Client: How does an antibody grip a helical surface where small, mostly nonpolar side chains lie among charged ones? My target is a DUF3223 domain-containing protein from Pseudomonadota.

Target: MAKAQPIEIAGHEFARKADALAFMKVMLNRYRPGDIVSTVDGAFLVEALKRHPDATSKIGPGVRNFEVRSADYGTQCFWILRTDGSEERFSYKKCV

Starting Fv: VH: DVKLVESGGGLVKLGGSLKLSCAASGFTSTNAFESWVRQTPEKRLELVATILVGGSLTYHPDTMKGRFTISRDNAKNTLYLQMSSLKSEDTALYYCARTHIASRLIYDYWGQGTTLTVSS VL: DVVMTQTPLSLPVSLGDPASISCRSSQSLLHSDGNNYLHWYLQKPGQSPKLLIYKVSNRASGVPDKFSGSGSGTDFTLKISRVEAEDQGVYFCSQSVTDDVTFGGGTKLEIK

Here is the predicted structure of the unmutated complex.
């Protein structure tokens, strides 16, 4: 809490964890459920996902794309579309 | 001393297939996008496909889907374009181009191109 | 997709004169980050395209200050203050607001 370390993801530098979270929240809100995430935003999410505690299992054989889907209570979240056709959601909050 | 070198172009009949290559060298970072961009005989530039270096993320414009597939061998630092069901309008000079991941597809680096001619 | 329209298509210019090239997009090129993602490339005879100006007005490394860009939204301009023989070639505008990067039709600049 008292130690704010800079975080760099995909060439973007964030002074604090909260700044990175805000950036990804804005990114998520540019989409509606059913939308495929753009390649540029997807590249950021690939780098962010490598920071996830379960990165190895989340990435699996490789990330083909990301999609935004509906979640609980009218919210939405990112979903990983893997190269083998499998899919899984992830919390961007756990990537910081 | 960064370099992108395309190869594999040639003369192909209608309906044929061809695979283009682009060898990358001298780049110190894998945080990049690479794209195939073609130049028609009328000199128009058109995006064919984009891939994230070191990853599996790809983009193909709707007009290119189903016939062209971008891929990369990251161990060989070589970009590919698999083309099938070739049409006369695919006749073009094919460039590979590269940009840093944070630059939002601003192509800093271009190869010299390789020519595909599709004949009947 | 975003259609990019360049004018003129052909631009004969006397040596030492200024030149101006227009690029218009079918949609705004303003991204939510506050930048307009409009770029200019120059393809000299027999060469591949090279980045000249990015994000409207930023000159790429090694590009002389006689090249300047301006505009916002859907209307953009490239200016060359004094045209020299080495400036001959085809100038392309390009947008990268979306994954589907598109290019203008090109403007061929020649010394008349």
């Amino acid at each position: 809490m008292a130690k704010a370390q800079p975080i760099e993801i995909a060439g973007h530098e964030f002074a604090r964890k909260a700044d990175a979270l805000a950036f990804m929240k804005v990114m998520l809100n540019r989409y509606r459920p059913g939308d495929i995430v753009s390649t540029v935003d997807g590249a950021f999410l690939v780098e962010a996902l490598k920071r996830h505690p379960d990165a190895t299992s989340k990435i699996g054989p490789g990330v083909r794309n990301f999609e935004v889907r509906s979640a609980d209570y009218g919210t939405q979240c990112f979903w990983i579309l893997r190269t083998d056709g499998s899919e899984e959601r992830f919390s961007y909050k756990k990537c910081v | 001393d960064v370099k992108l070198v395309e190869s594999g172009g040639g003369l192909v009949k209608l309906g044929g297939s061809l695979k283009l290559s682009c060898a990358a060298s001298g780049f110190t970072s894998t945080n990049a996008f690479e794209s195939w961009v073609r130049q028609t005989p009328e000199k128009r530039l058109e995006l064919v496909a984009t891939i994230l270096v070191g990853g599996s993320l790809t983009y193909h414009p709707d007009t290119m889907k189903g016939r062209f597939t971008i891929s990369r061998d990251n161990a060989k630092n070589t970009l590919y374009l698999q083309m099938s069901s070739l049409k006369s309008e695919d006749t073009a000079l094919y460039y590979c181009a590269r940009t840093h991941i944070a630059s939002r597809l601003i192509y800093d680096y271009w190869g010299q191109g390789t020519t595909l001619t599709v004949s009947s | 997709d975003v259609v990019m329209t360049q004018t003129p298509l052909s631009l004969p210019v006397s040596l030492g004169d200024p030149a101006s090239i227009s690029c218009r997009s079918s949609q705004s090129l303003l991204h939510s980050d506050g930048n307009n993602y409009l770029h200019w490339y120059l393809q000299k005879p027999g060469q591949s395209p090279k980045l000249l100006i990015y994000k409207v007005s930023n000159r790429a490394s090694g590009v002389p200050d006689k090249f300047s860009g301006s505009g916002s939204g859907t209307d953009f301009t490239l200016k060359i203050s004094r045209v020299e023989a080495e400036d001959q070639g085809v100038y392309f505008c390009s947008q990268s607001v979306t994954d589907d990067v598109t290019f203008g039709g090109g403007t061929k600049l020649e010394i008349k």

Consultant: It has to cover the nonpolar patches without burying polar groups unpartnered. All structures and binding verdicts here come from computation, not experiment. Numbering is sequential along each chain; binder residues carry VH or VL, and the rest are the target's.

Initially, VH F33 covers T39, V40 and A43, VH L52 and L57 lie along the same helix, and VL D99 hydrogen-bonds to T39. Each step edits the parent, the best design so far.

Client: If VL D99Y, in CDR-L3, were adopted, would it be worth keeping?

Consultant: No, predicted binding declines sharply. The aspartate rests against S38 and T39, hydrogen-bonding to T39's side chain and backbone. Tyrosine leaves no reliable pose, perhaps because its ring cannot fit that close polar contact.

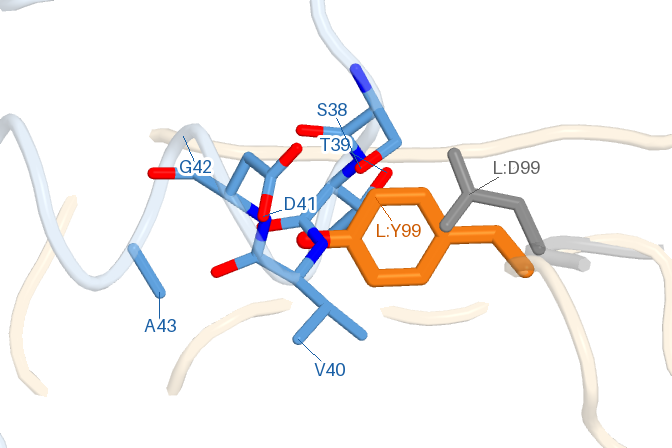
VL D99Y is overlaid on the parent's pose near S38 and T39, with old side chains gray, new ones orange and target residues blue. Each close-up shows one of several predicted models, with close polar atoms joined by dashes; the description keeps to bonds found in a majority of the models.

Client: Is binding gained or reduced with VH L57E, in CDR-H2?

Consultant: Greatly reduced, by prediction. Leucine lies against G42, and with glutamate the complex has no dependable arrangement. Glycine offers no side chain to pair with a charge, which may explain it.

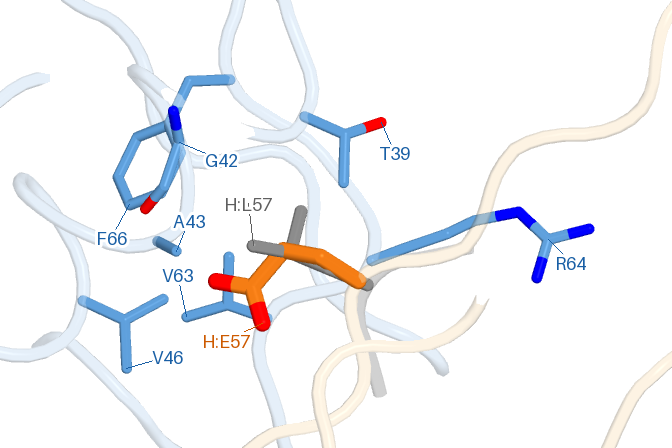
VH L57E is overlaid on the parent's pose near G42, A43 and V46.

Client: I'm worried VH S56M and L57V with VL D99T might wreck binding. Should I be?

Consultant: Yes, binding is predicted to worsen greatly, and no clear pose emerges. The serine, in CDR-H2, only grazes G62, V63, R64 and T83, but the other edits shorten the side chains meeting G42 and T39. Their effects cannot be separated.

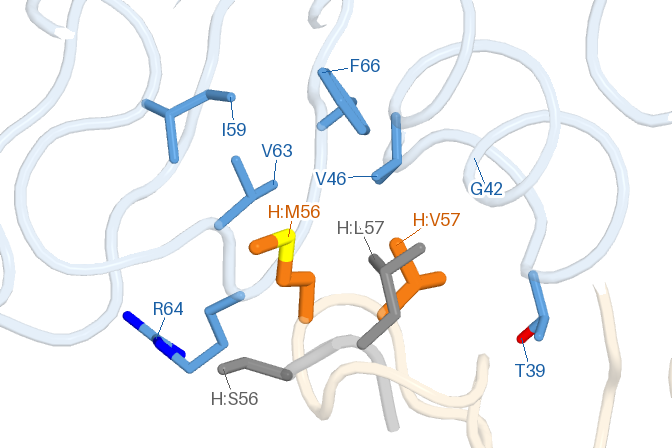
VH L57V and S56M appear near G42, V63 and R64.

Client: Is VH N31G with L57H better, worse, or the same as the parent?

Consultant: Much worse in the model, with no trustworthy pose. VH N31, in CDR-H1, merely brushes E47, while histidine replaces the leucine on G42 with a polar ring. That ring or glycine's flexibility could be responsible.

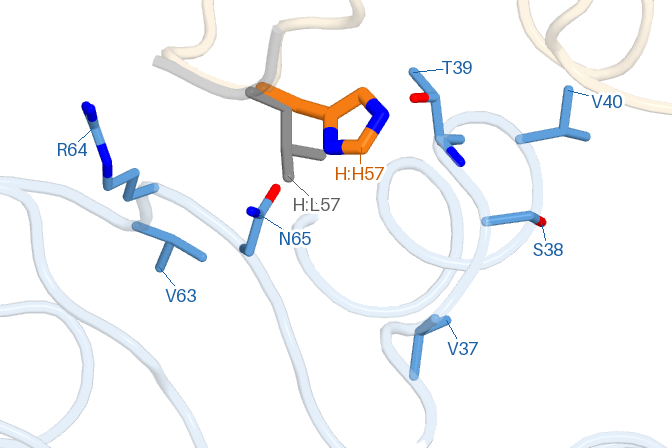
VH L57H is overlaid on the parent's pose near T39, V63 and R64.

Client: Quick check on VH S56D and R104N with VL D99T: gain, loss, or wash?

Consultant: A predicted loss. VH D56 reaches T83, VH N104 in CDR-H3 keeps arginine's contact with V40, and VH Y59 picks up T39. However, VL T99 retains only the hydrogen bond to T39's backbone and leaves S38. That thinner attachment may outweigh the additions, though no edit is isolated.

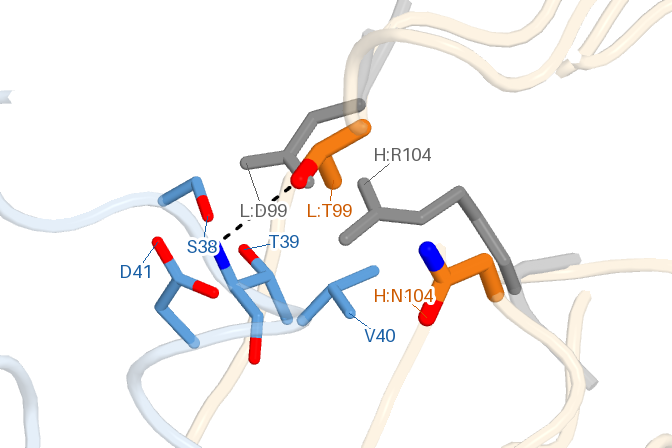
VL D99T and VH R104N are shown beside S38, T39 and V40.

Client: Would VH S56N with I101R be worth keeping?

Consultant: Yes, predicted binding improves, making this the parent. Asparagine settles against T83, which serine scarcely reaches. In CDR-H3, VH R101 gives up isoleucine's contacts with A10 and A43, and VH R104 slips from V40, so these changes do not readily explain the gain.

In this parent, VH L57 also meets A43, V46 and N65, and its backbone hydrogen-bonds to the backbone of V63.

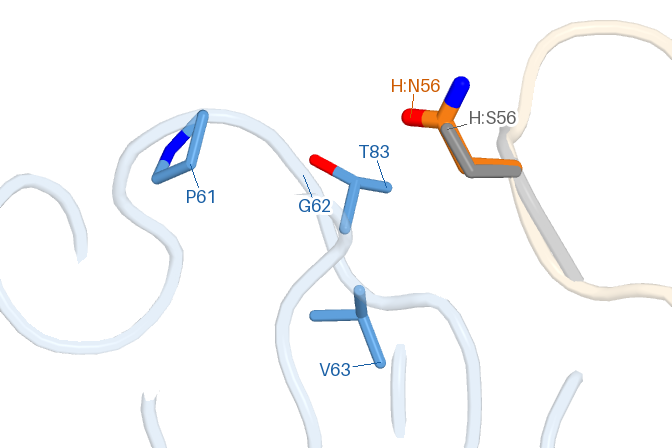
VH S56N is shown near G62, V63 and T83.

Client: Is binding gained or reduced with VH L57F?

Consultant: Sharply reduced, the prediction says. Leucine fits between the helix and the strand carrying N65, whereas phenylalanine yields no settled pose. Both are hydrophobic, so shape probably matters too.

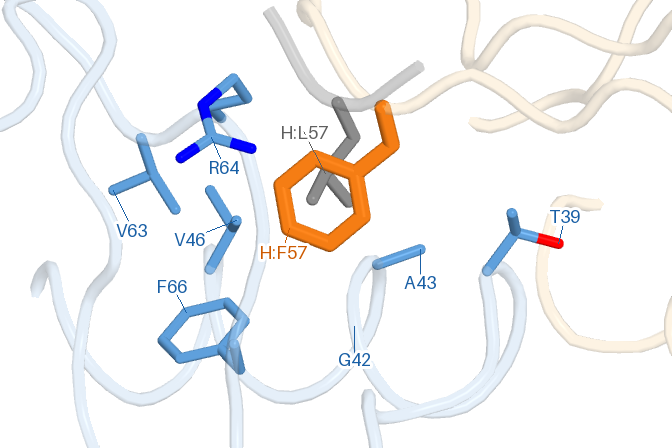
VH L57F is shown near G42, V46 and V63.

Client: Should I worry that VH L52Y, in CDR-H2, might wreck binding?

Consultant: No, it is expected to enhance binding, and it is carried forward. Leucine now touches only A43. Tyrosine spans A43, V46 and E47 and hydrogen-bonds to E47, so its ring and hydroxyl seem to suit this junction of nonpolar and charged surface. The VH G54 backbone gains a hydrogen bond to K50, although VH L105 leaves V40.

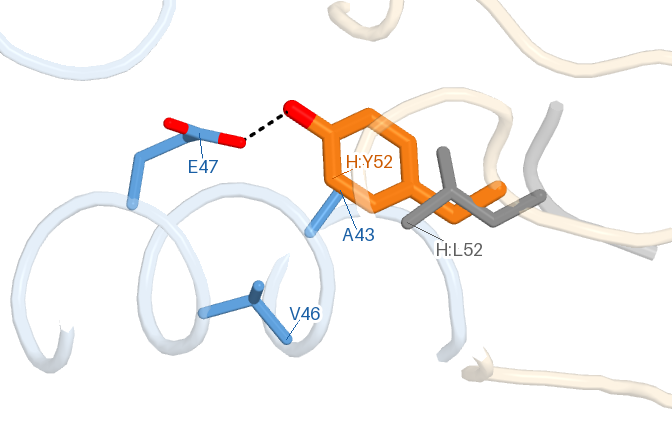
VH L52Y is shown with A43, V46 and E47.

Client: Is VH F33G with L57G and S103V better, worse, or the same?

Consultant: Far worse, as modelled, with no credible pose. The glycines remove the CDR-H1 ring covering T39, V40 and A43 and the leucine over G42. That lost packing is a likelier cause than changing VH S103, which hardly reaches V40 from CDR-H3.

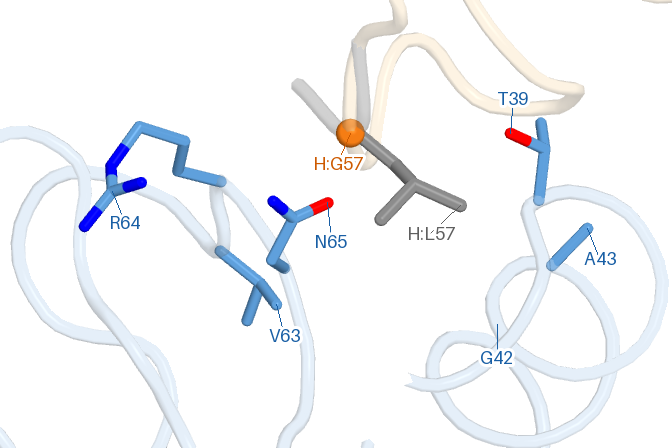
VH L57G is overlaid on the parent's pose near G42, A43 and N65.

Client: VH N31L, S103T and R104G: gain, loss, or wash?

Consultant: A predicted gain, and all three join the parent. VH L31 trades asparagine's hydrogen bond to the A10 backbone for packing against both A10 and E47. VH T103 reaches H12, while VH position 104 only skims V40 before and after. Elsewhere, VH L57 adds packing on V63 and VL H31 meets R30. Broader coverage may be the benefit, but no single edit can take the credit.

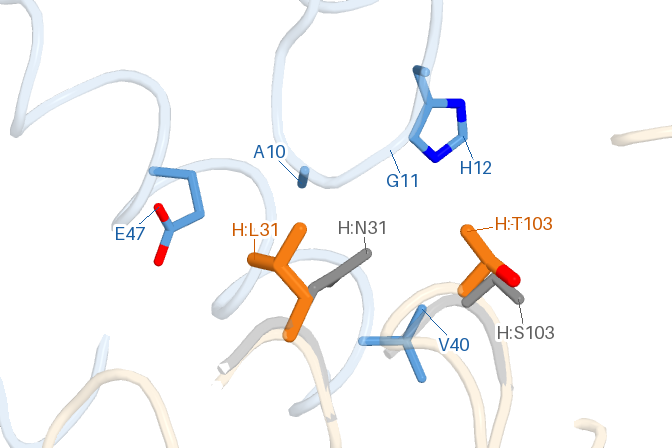
VH N31L and S103T appear near A10, H12 and E47.

Client: Would VH Y52L be worth adopting?

Consultant: No, computed binding declines. Leucine keeps A43 but loses V46 and E47. The backbone hydrogen bonds from VH G54 to K50 and VH L57 to V63 also disappear, suggesting that tyrosine helps seat the whole loop.

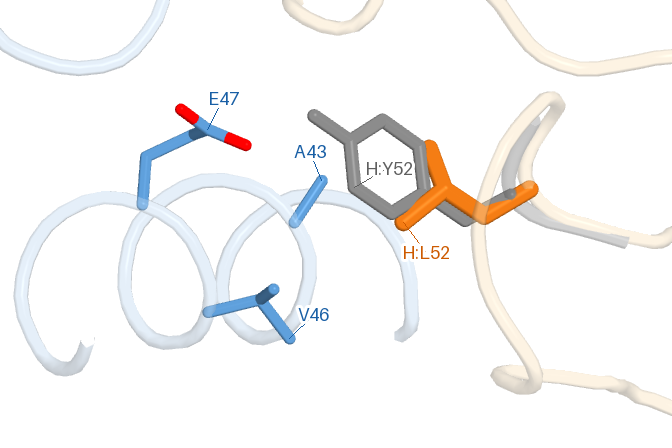
VH Y52L is shown with A43, V46 and E47.

Client: Is binding gained or reduced with VH N56K and L57E?

Consultant: Heavily reduced in the prediction, and the binder sits differently. Glutamate forms a salt bridge with R64, hydrogen-bonds to N65 and touches I36 and L81, but abandons leucine's place among G42, A43, V46, V63 and F66. Lysine leaves T83 and lands near the like-charged R64. The salt bridge apparently cannot repay those costs.

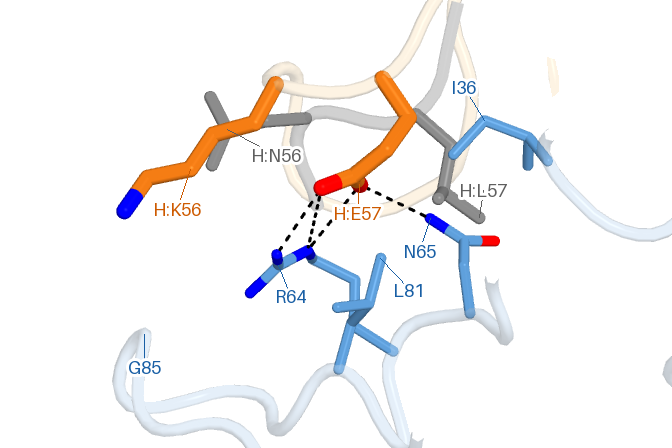
VH L57E and N56K appear near I36, R64 and N65, with the parent overlaid on the new pose.

Client: Should I fear for binding with VH F33D and L57V plus VL S32H?

Consultant: Yes, a steep drop is predicted, and the pose becomes uncertain. Aspartate replaces the ring over T39, V40 and A43 with a charge, and valine has less reach than leucine. Either could hurt. VL S32, in CDR-L1, only grazes R30, and its edit's share is unknown.

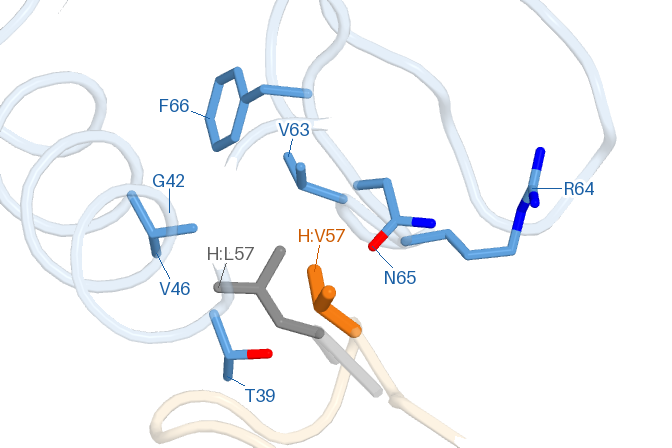
VH L57V is overlaid on the parent's pose near G42, V46 and V63.

Client: Is VH N56W with VL D99N better, worse, or the same?

Consultant: Predicted to be much worse. VL N99 preserves aspartate's contacts and hydrogen bonds. Tryptophan moves from T83 onto V46, I59, G62 and V63, while VH L57 loses N65 and V63, backbone bond included. The large ring may displace its neighbor, though losing the VL charge could also matter.

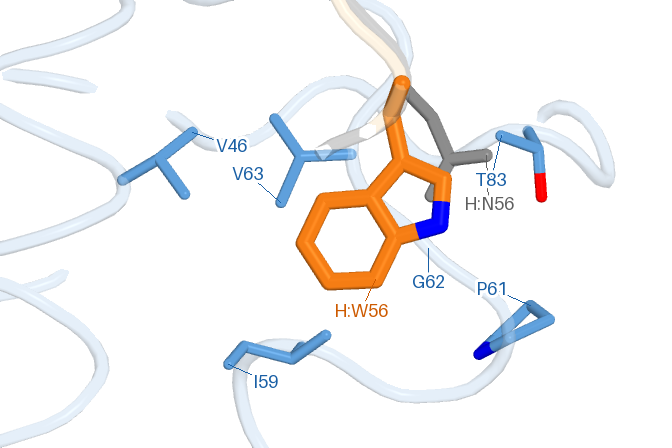
VH N56W is shown near V46, I59, G62 and V63.

Client: VH L57F on the current parent: gain, loss, or wash?

Consultant: A modelled loss. The ring keeps leucine's packing partners and adds R64, but the backbone hydrogen bond to V63 goes, and VH N56 leaves T83. Extra bulk seems to lift the loop out of place.

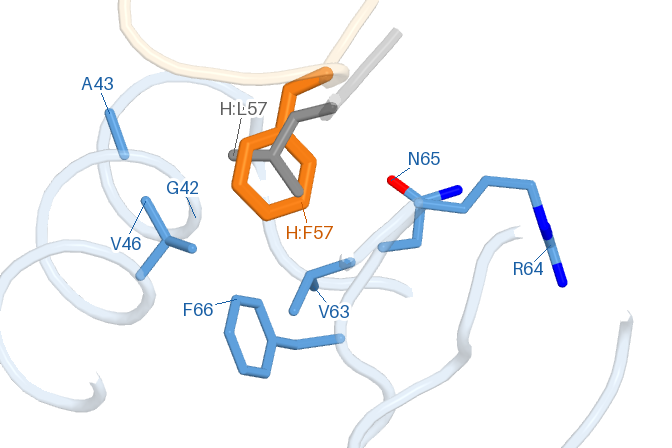
VH L57F is shown among G42, V46, V63, R64 and F66.

Client: Would VH L57D be worth keeping?

Consultant: No, predicted binding falls steeply. Aspartate loses leucine's packing and the V63 bond, making only glancing contact with R64 and N65, and VL H31 leaves R30. A short, charged side chain appears ill suited to this largely nonpolar spot.

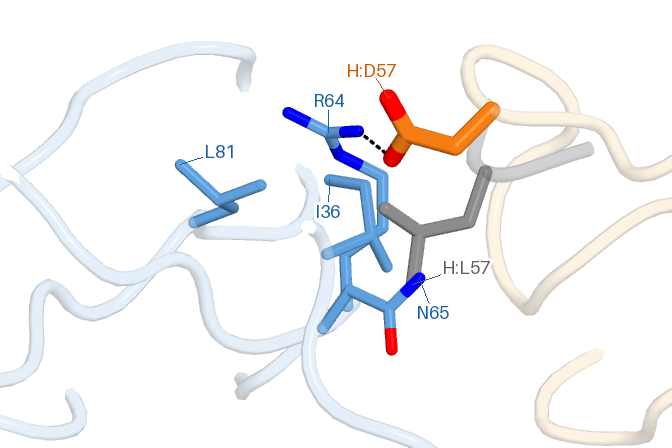
VH L57D appears near R64 and N65, with the parent overlaid on the new pose.

Client: Which design comes out best overall?

Consultant: The one carrying VH N31L, L52Y, S56N, I101R, S103T and R104G, with VL unchanged. Its modelled interface is confident, and its predicted binding is far better than the start's.

Final Fv: VH: DVKLVESGGGLVKLGGSLKLSCAASGFTSTLAFESWVRQTPEKRLELVATIYVGGNLTYHPDTMKGRFTISRDNAKNTLYLQMSSLKSEDTALYYCARTHRATGLIYDYWGQGTTLTVSS VL: DVVMTQTPLSLPVSLGDPASISCRSSQSLLHSDGNNYLHWYLQKPGQSPKLLIYKVSNRASGVPDKFSGSGSGTDFTLKISRVEAEDQGVYFCSQSVTDDVTFGGGTKLEIK

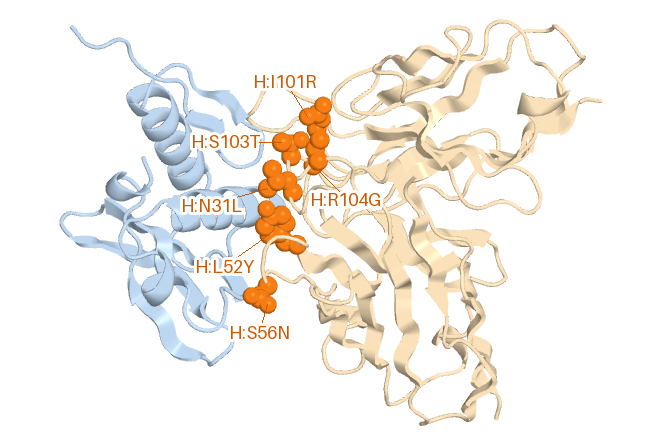
The whole final complex shows the target in pale blue, the binder in pale orange and side chains differing from the start as orange spheres.

Client: So what does this target want from a binder?

Consultant: The predictions favor nonpolar cover on the helix, with hydrogen bonds around it. They favor leucine at VH 57, between G42, V46, V63 and F66, with its backbone bonded to V63; every variant replacing it fares worse. At VH 52 they favor tyrosine, which packs on the helix and bonds to E47.

They also support phenylalanine at VH 33 over T39, V40 and A43, though it is only changed alongside other edits, and a compact polar residue at VL 99, with aspartate the best-supported partner for T39. VH N56 on T83, L31 on A10 and E47, and T103 on H12 extend the rim, but each arrives in a combination.

They disfavor acidic or aromatic residues at VH 57, tyrosine at VL 99, and combinations that remove the VH F33 ring or crowd VH 56. New contacts do not appear to help when they unseat CDR-H2.